Researcher: A phenylalanine near the start of the target's chain offers an aromatic ring amid aliphatic and charged side chains. The target is a YdhG-like domain-containing protein from Chloroflexota, and the design is a 92-residue minibinder.

Target: MFEIVVELRNIVKEIAPEAHEDIRSEGLVYYYAERGGPVSAGICQILIQPDHIRLAFNHGVNLPDPARLLEGDRLVKRFARIPSFDQACWEDIKALIEASSRFDPYSQTFRSR

Starting binder: SKEFREKFEKLLRRILKNMGYSDEEIDRVVERLKRGFKEKDYVAVIEAFSFVSRTELSPERIEVLRKRLESMESEDILKLLYVVAKFIAKNQ

Backbone model:
Amino acid sequence: MFEIVVELRNIVKEIAPEAHEDIRSEGLVYYYAERGGPVSAGICQILIQPDHIRLAFNHGVNLPDPARLLEGDRLVKRFARIPSFDQACWEDIKALIEASSRFDPYSQTFRSR
Amino acid sequence: SKEFREKFEKLLRRILKNMGYSDEEIDRVVERLKRGFKEKDYVAVIEAFSFVSRTELSPERIEVLRKRLESMESEDILKLLYVVAKFIAKNQ
Repeated sequence: MFEIVVELRNIVKEIAPEAHEDIRSEGLVYYYAERGGPVSAGICQILIQPDHIRLAFNHGVNLPDPARLLEGDRLVKRFARIPSFDQACWEDIKALIEASSRFDPYSQTFRSR
Repeated sequence: SKEFREKFEKLLRRILKNMGYSDEEIDRVVERLKRGFKEKDYVAVIEAFSFVSRTELSPERIEVLRKRLESMESEDILKLLYVVAKFIAKNQ
């Protein structure tokens, strides 16, 4: 569990070194402070669960997901479930974080999915 | 910071006490963790925290994690350990 959190943080810092990191009781929140708060300018959240780490994306419906890692039935929010380090699709996880880091909801019209 | 480290230590001691460890066992775990940070011995940090998290890592996972921690500032390592510890305490 800790090793998955550390690896995810390393990936976020590599992709988005200027992102603001906010520590909460449920995990880590990453967002671009110059674009707004963690909801409107969010990149991702690293959320600790009993038997996995959840990598959450507030605009996950808009992210390309060819590996089909994203779950959820919410309007726009999605998440990836990471139950173990060795079974994680790290390159696809990196791609999701990278796509989310480049998504700016304020500069785009809403997209239907 | 000194205040954050004291807060973290109190949290670790509470977790270990709730798990049924003796005061002597708790002191050994906490002192190994503190010494590991001081000496930048991140294998010691990982092993000490494994008692708190009840996690067994293979030698290969320990080595990957050690390399990641070596590239981090000590305060950032403490923050991540604190997040995991808060989750553990919340679920006791």

Modeller: Every structure and binding effect here is computed, not measured. That ring is target F2, and binder helices 4 and 5 cover it along with target V6.

Researcher: What does R to L at position 68, in binder helix 4, do?

Modeller: It is predicted to weaken binding greatly. The arginine forms a salt bridge with target E7 and rests against target V6 and N10. With leucine, no reliable binding arrangement emerges, possibly because the charge pairing is gone.

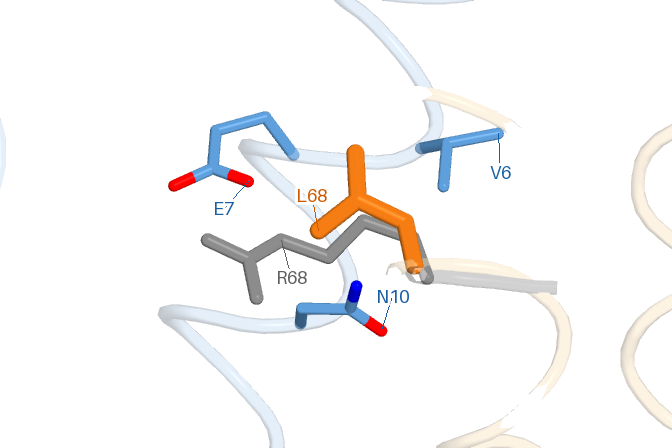
R to L at position 68, with the old side chain gray, the new one orange and target V6, E7 and N10 blue. In every panel, a dashed line is a polar contact in that particular model; the text counts only contacts that most of the models share.

Researcher: And V to E at position 83, in helix 5?

Modeller: This substitution is predicted to weaken binding. Valine sits against target G27, whereas glutamate touches target S25, and binder L80 loses contact with target R9. A compact nonpolar group probably fits better against this loop.

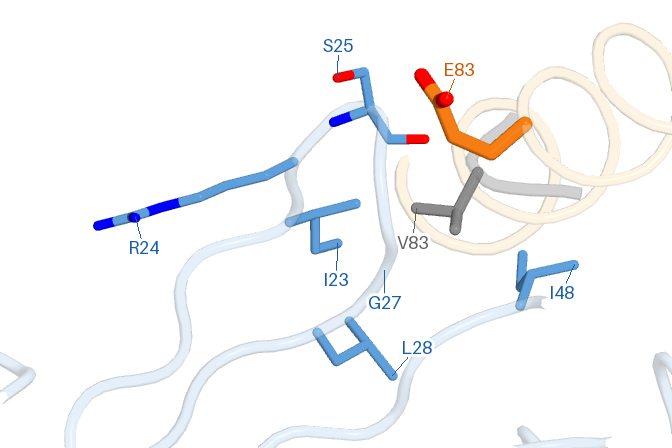
V to E at position 83, near target S25 and G27.

Researcher: What about L to M at position 65 with R to L at position 68, both in helix 4?

Modeller: Together they are predicted to weaken binding sharply. Binder L65 covers target F2, E3 and V6, but the variant cannot be placed with confidence. L68 does that alone, so methionine's effect is unknown.

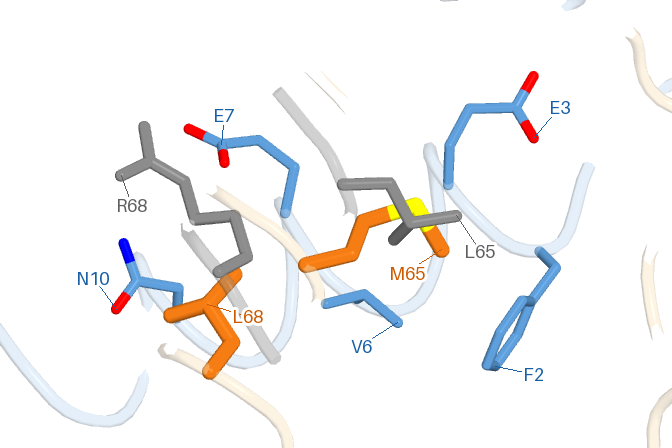
L to M at position 65 and R to L at position 68, near target F2, V6 and E7.

Researcher: How does F to K at position 87, in helix 5, fare?

Modeller: It is predicted to strengthen binding, and this variant replaces the start as the reference, the design we build on and compare against. Phenylalanine lies against target I48, Q49 and P50. Lysine keeps the I48 contact and adds a salt bridge to target E26, a plausible source of the gain, while binder N91 reaches P50.

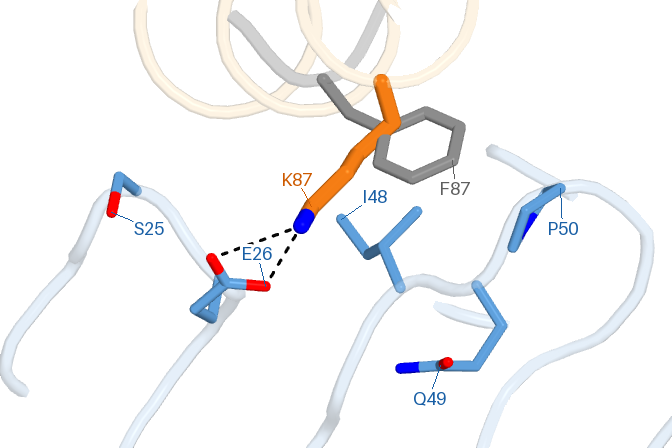
F to K at position 87, near target E26, I48 and P50.

Researcher: And K to L at position 79 with L to V at position 80, in the same helix?

Modeller: The pair is predicted to strengthen binding, and both join the reference. Lysine touches target I23, while leucine also reaches target R9, E21 and L28. Position 80 shifts from target I23 and L28 to V5 and V6, and binder T55 and M72 gain contact with target F2 and V6, respectively. Better nonpolar packing is likely, though neither substitution can be credited alone.

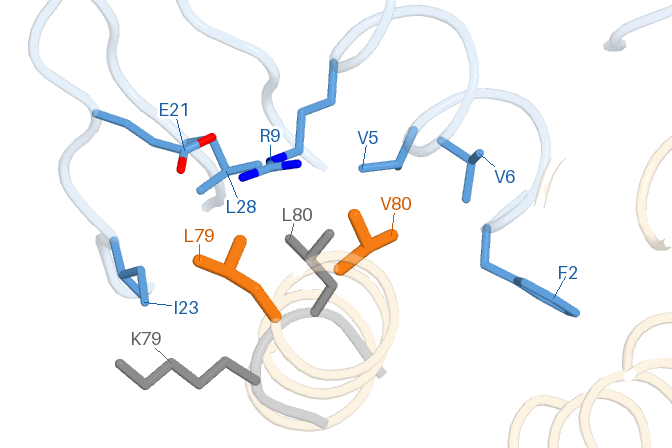
K to L at position 79 and L to V at position 80, near target V5, V6, I23 and L28.

Researcher: What of L to K at position 69, in helix 4, with V to Y at position 84, in helix 5?

Modeller: They are predicted to weaken binding greatly, leaving no dependable model of the complex. Binder L69 contacts target V6, and V84 contacts target F2 and I48. Charge on that nonpolar patch, an oversized ring, or both could be responsible.

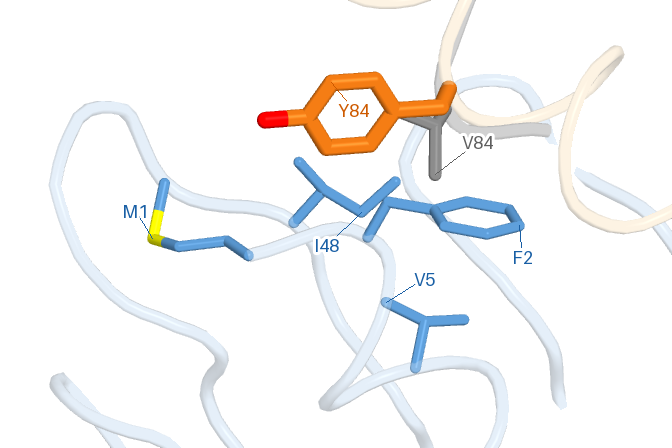
V to Y at position 84, near target F2 and I48.

Researcher: And F to L at position 4, in helix 1?

Modeller: Predicted binding is essentially unchanged. Neither side chain makes lasting contact with the target, and the reference keeps F4.

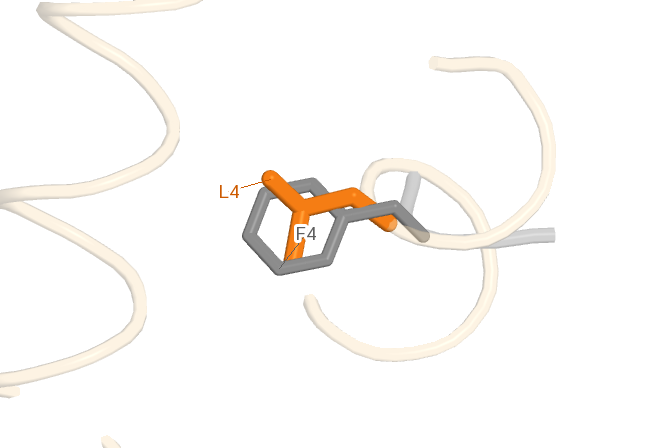
F to L at position 4, with no target residue close enough to draw.

Researcher: What does K to V at position 87 do?

Modeller: It is predicted to strengthen binding and is carried forward. Valine still touches target E26 and I48, but gives up lysine's salt bridge to E26 and its hydrogen bond to the I48 backbone. The contacts do not explain the gain, though they suggest that charge is dispensable here.

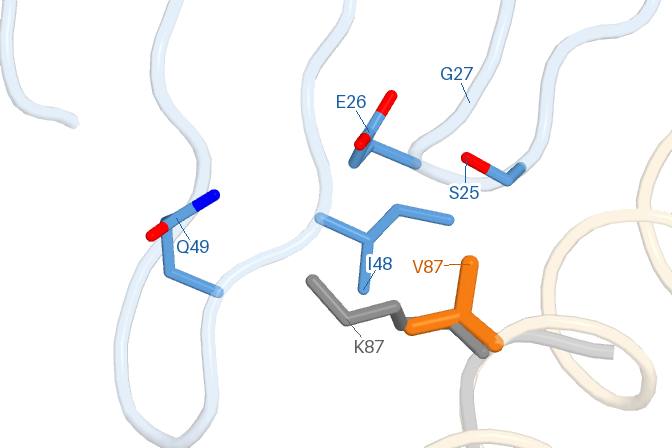
K to V at position 87, near target E26 and I48.

Researcher: How about L to M at position 81 with K to Q at position 86, both in helix 5?

Modeller: They are predicted to leave binding about level, so neither is kept. Methionine meets target F2 as leucine does. Lysine only grazes target I23 and R24, while glutamine hydrogen-bonds to the R24 backbone, with no net benefit for the pair.

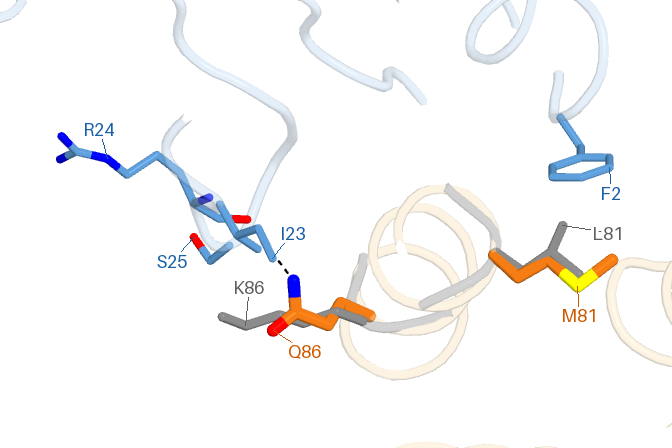
L to M at position 81 and K to Q at position 86, near target F2 and R24.

Researcher: And F to L at position 4, now alongside V87?

Modeller: Again, predicted binding holds steady. The position still has no consistent target contact, and F4 stays.

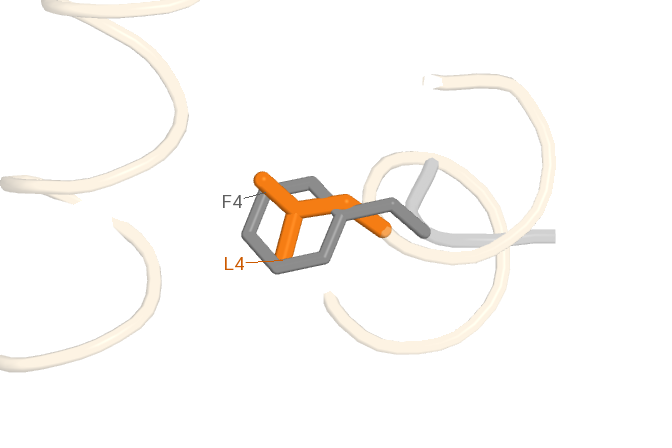
F to L at position 4, with no target residue in drawing range.

Researcher: What about L to V at position 11, in helix 1, with L to V at position 78, in helix 5?

Modeller: Little change in binding is predicted, and the reference stands. Neither position steadily engages the target before or after, which may be why shorter side chains are tolerated.

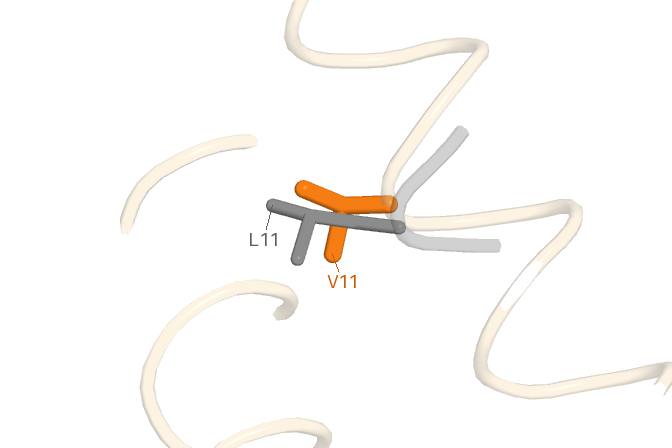
L to V at position 11, with no target residue near enough to show.

Researcher: And L to M at position 81 alone?

Modeller: It is predicted to be neutral for binding, so leucine remains. Both nonpolar side chains lie against target F2. Binder L69 and V80 gain contact with that ring as T55 loses it.

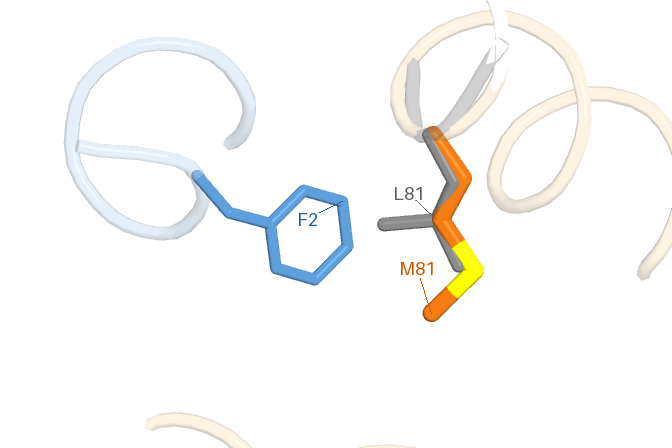
L to M at position 81, beside target F2.

Researcher: How does R to E at position 68 fare?

Modeller: The reversal is predicted to weaken binding. A salt bridge with target E7 gives way to neighbouring negative charges, which presumably repel. Binder R61 also loses its bridge to target E3.

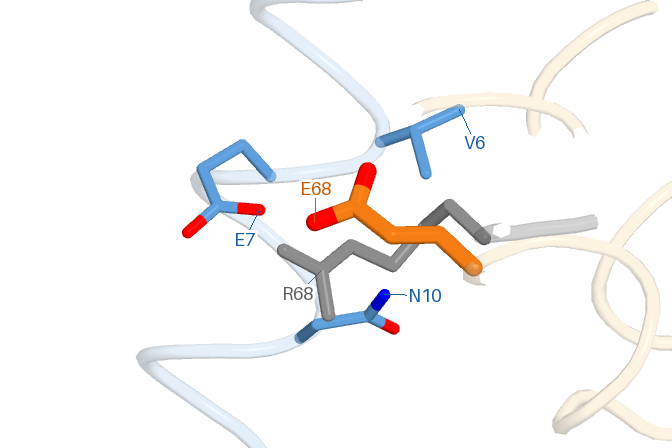
R to E at position 68, near target V6, E7 and N10.

Researcher: And R to K at position 68?

Modeller: Binding is predicted to stay much the same, and arginine is retained. Lysine preserves the bridge to target E7. Set beside leucine and glutamate, this suggests that positive charge is what matters here.

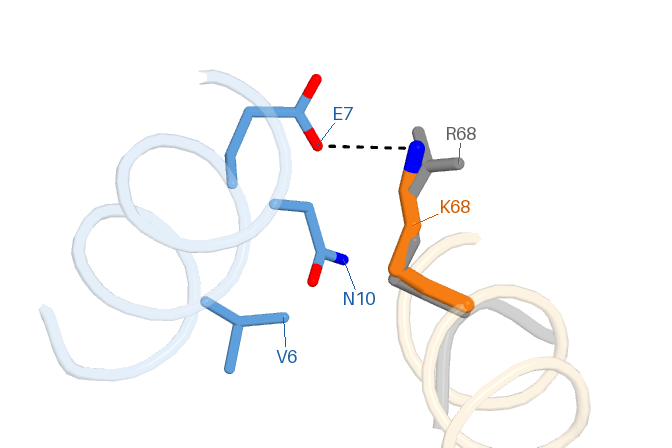
R to K at position 68, near target V6, E7 and N10.

Researcher: What does I to Q at position 46, in helix 3, do?

Modeller: That is predicted to weaken binding. Isoleucine just brushes target F2, while glutamine presses against it. Binder T55 loses its contact with that ring, and R61 its bridge to target E3. A polar amide may be a poor neighbour for the ring despite the added contact.

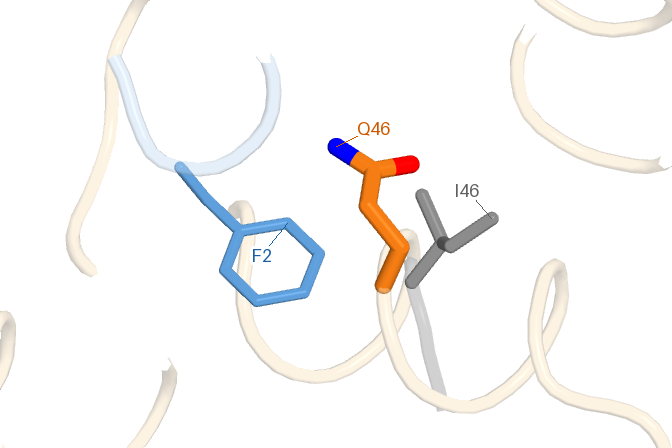
I to Q at position 46, beside target F2.

Researcher: And L to Q at position 57, in a loop, with K to Q at position 86?

Modeller: This variant is predicted to weaken binding. Marginal contacts become hydrogen bonds, from Q57 to target E3 and from Q86 to the target R24 backbone. However, binder R61 loses its bridge to E3, and T55 and M72 lose target F2 and V6. Since Q86 also appears in a neutral pair, suspicion falls on Q57, perhaps competing for E3, but no variant isolates it.

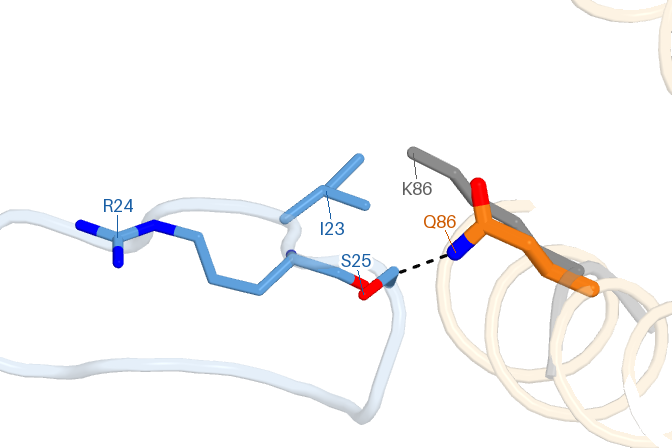
K to Q at position 86, near target I23, R24 and S25.

Researcher: What about R to Q at position 61, in helix 4?

Modeller: Glutamine is predicted to weaken binding. Arginine forms salt bridges with target E3 and D86, whereas glutamine offers only a hydrogen bond to D86. This acidic pair seems to prefer a positive partner.

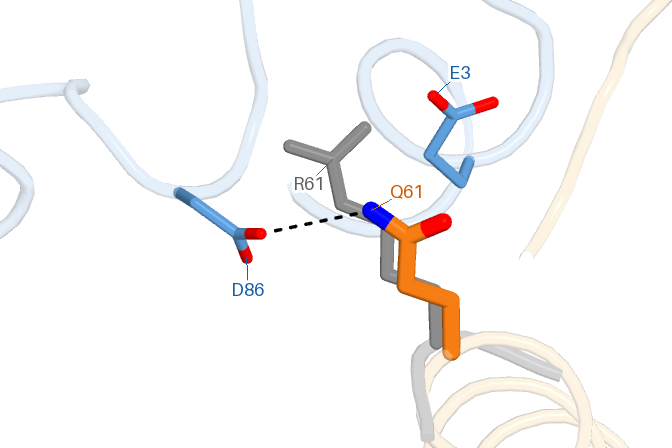
R to Q at position 61, near target E3 and D86.

Researcher: Which design comes out best overall?

Modeller: The one carrying L79, V80 and V87, which together are predicted to strengthen binding greatly over the start, with a confidently modelled interface.

Final binder: SKEFREKFEKLLRRILKNMGYSDEEIDRVVERLKRGFKEKDYVAVIEAFSFVSRTELSPERIEVLRKRLESMESEDILLVLYVVAKVIAKNQ

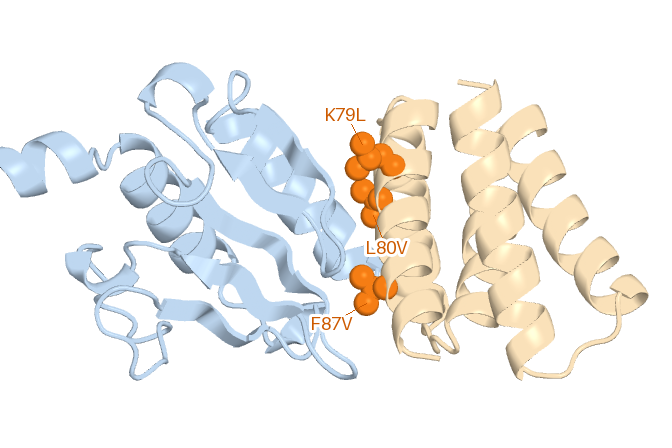
The final complex, with the target pale blue, the binder pale orange and side chains that differ from the start as orange spheres.

Researcher: So what does this target want from a binder?

Modeller: The predictions favor a nonpolar centre, with binder F49, L65, L69, M72, V80, L81 and V84 covering the patch around target F2 and V6. Beside it, they favor aliphatic side chains: L79 against target L28, V83 against target G27, and V87 against target E26 and I48. Positive charge is preferred at position 61, facing target E3 and D86, and at position 68, where arginine or lysine pairs with target E7.

They disfavor removing those charges, placing glutamate at 83 or glutamine at 46, and combining K69 with Y84 or Q57 with Q86. A new hydrogen bond appears to be a poor trade when it costs an existing salt bridge and nonpolar packing.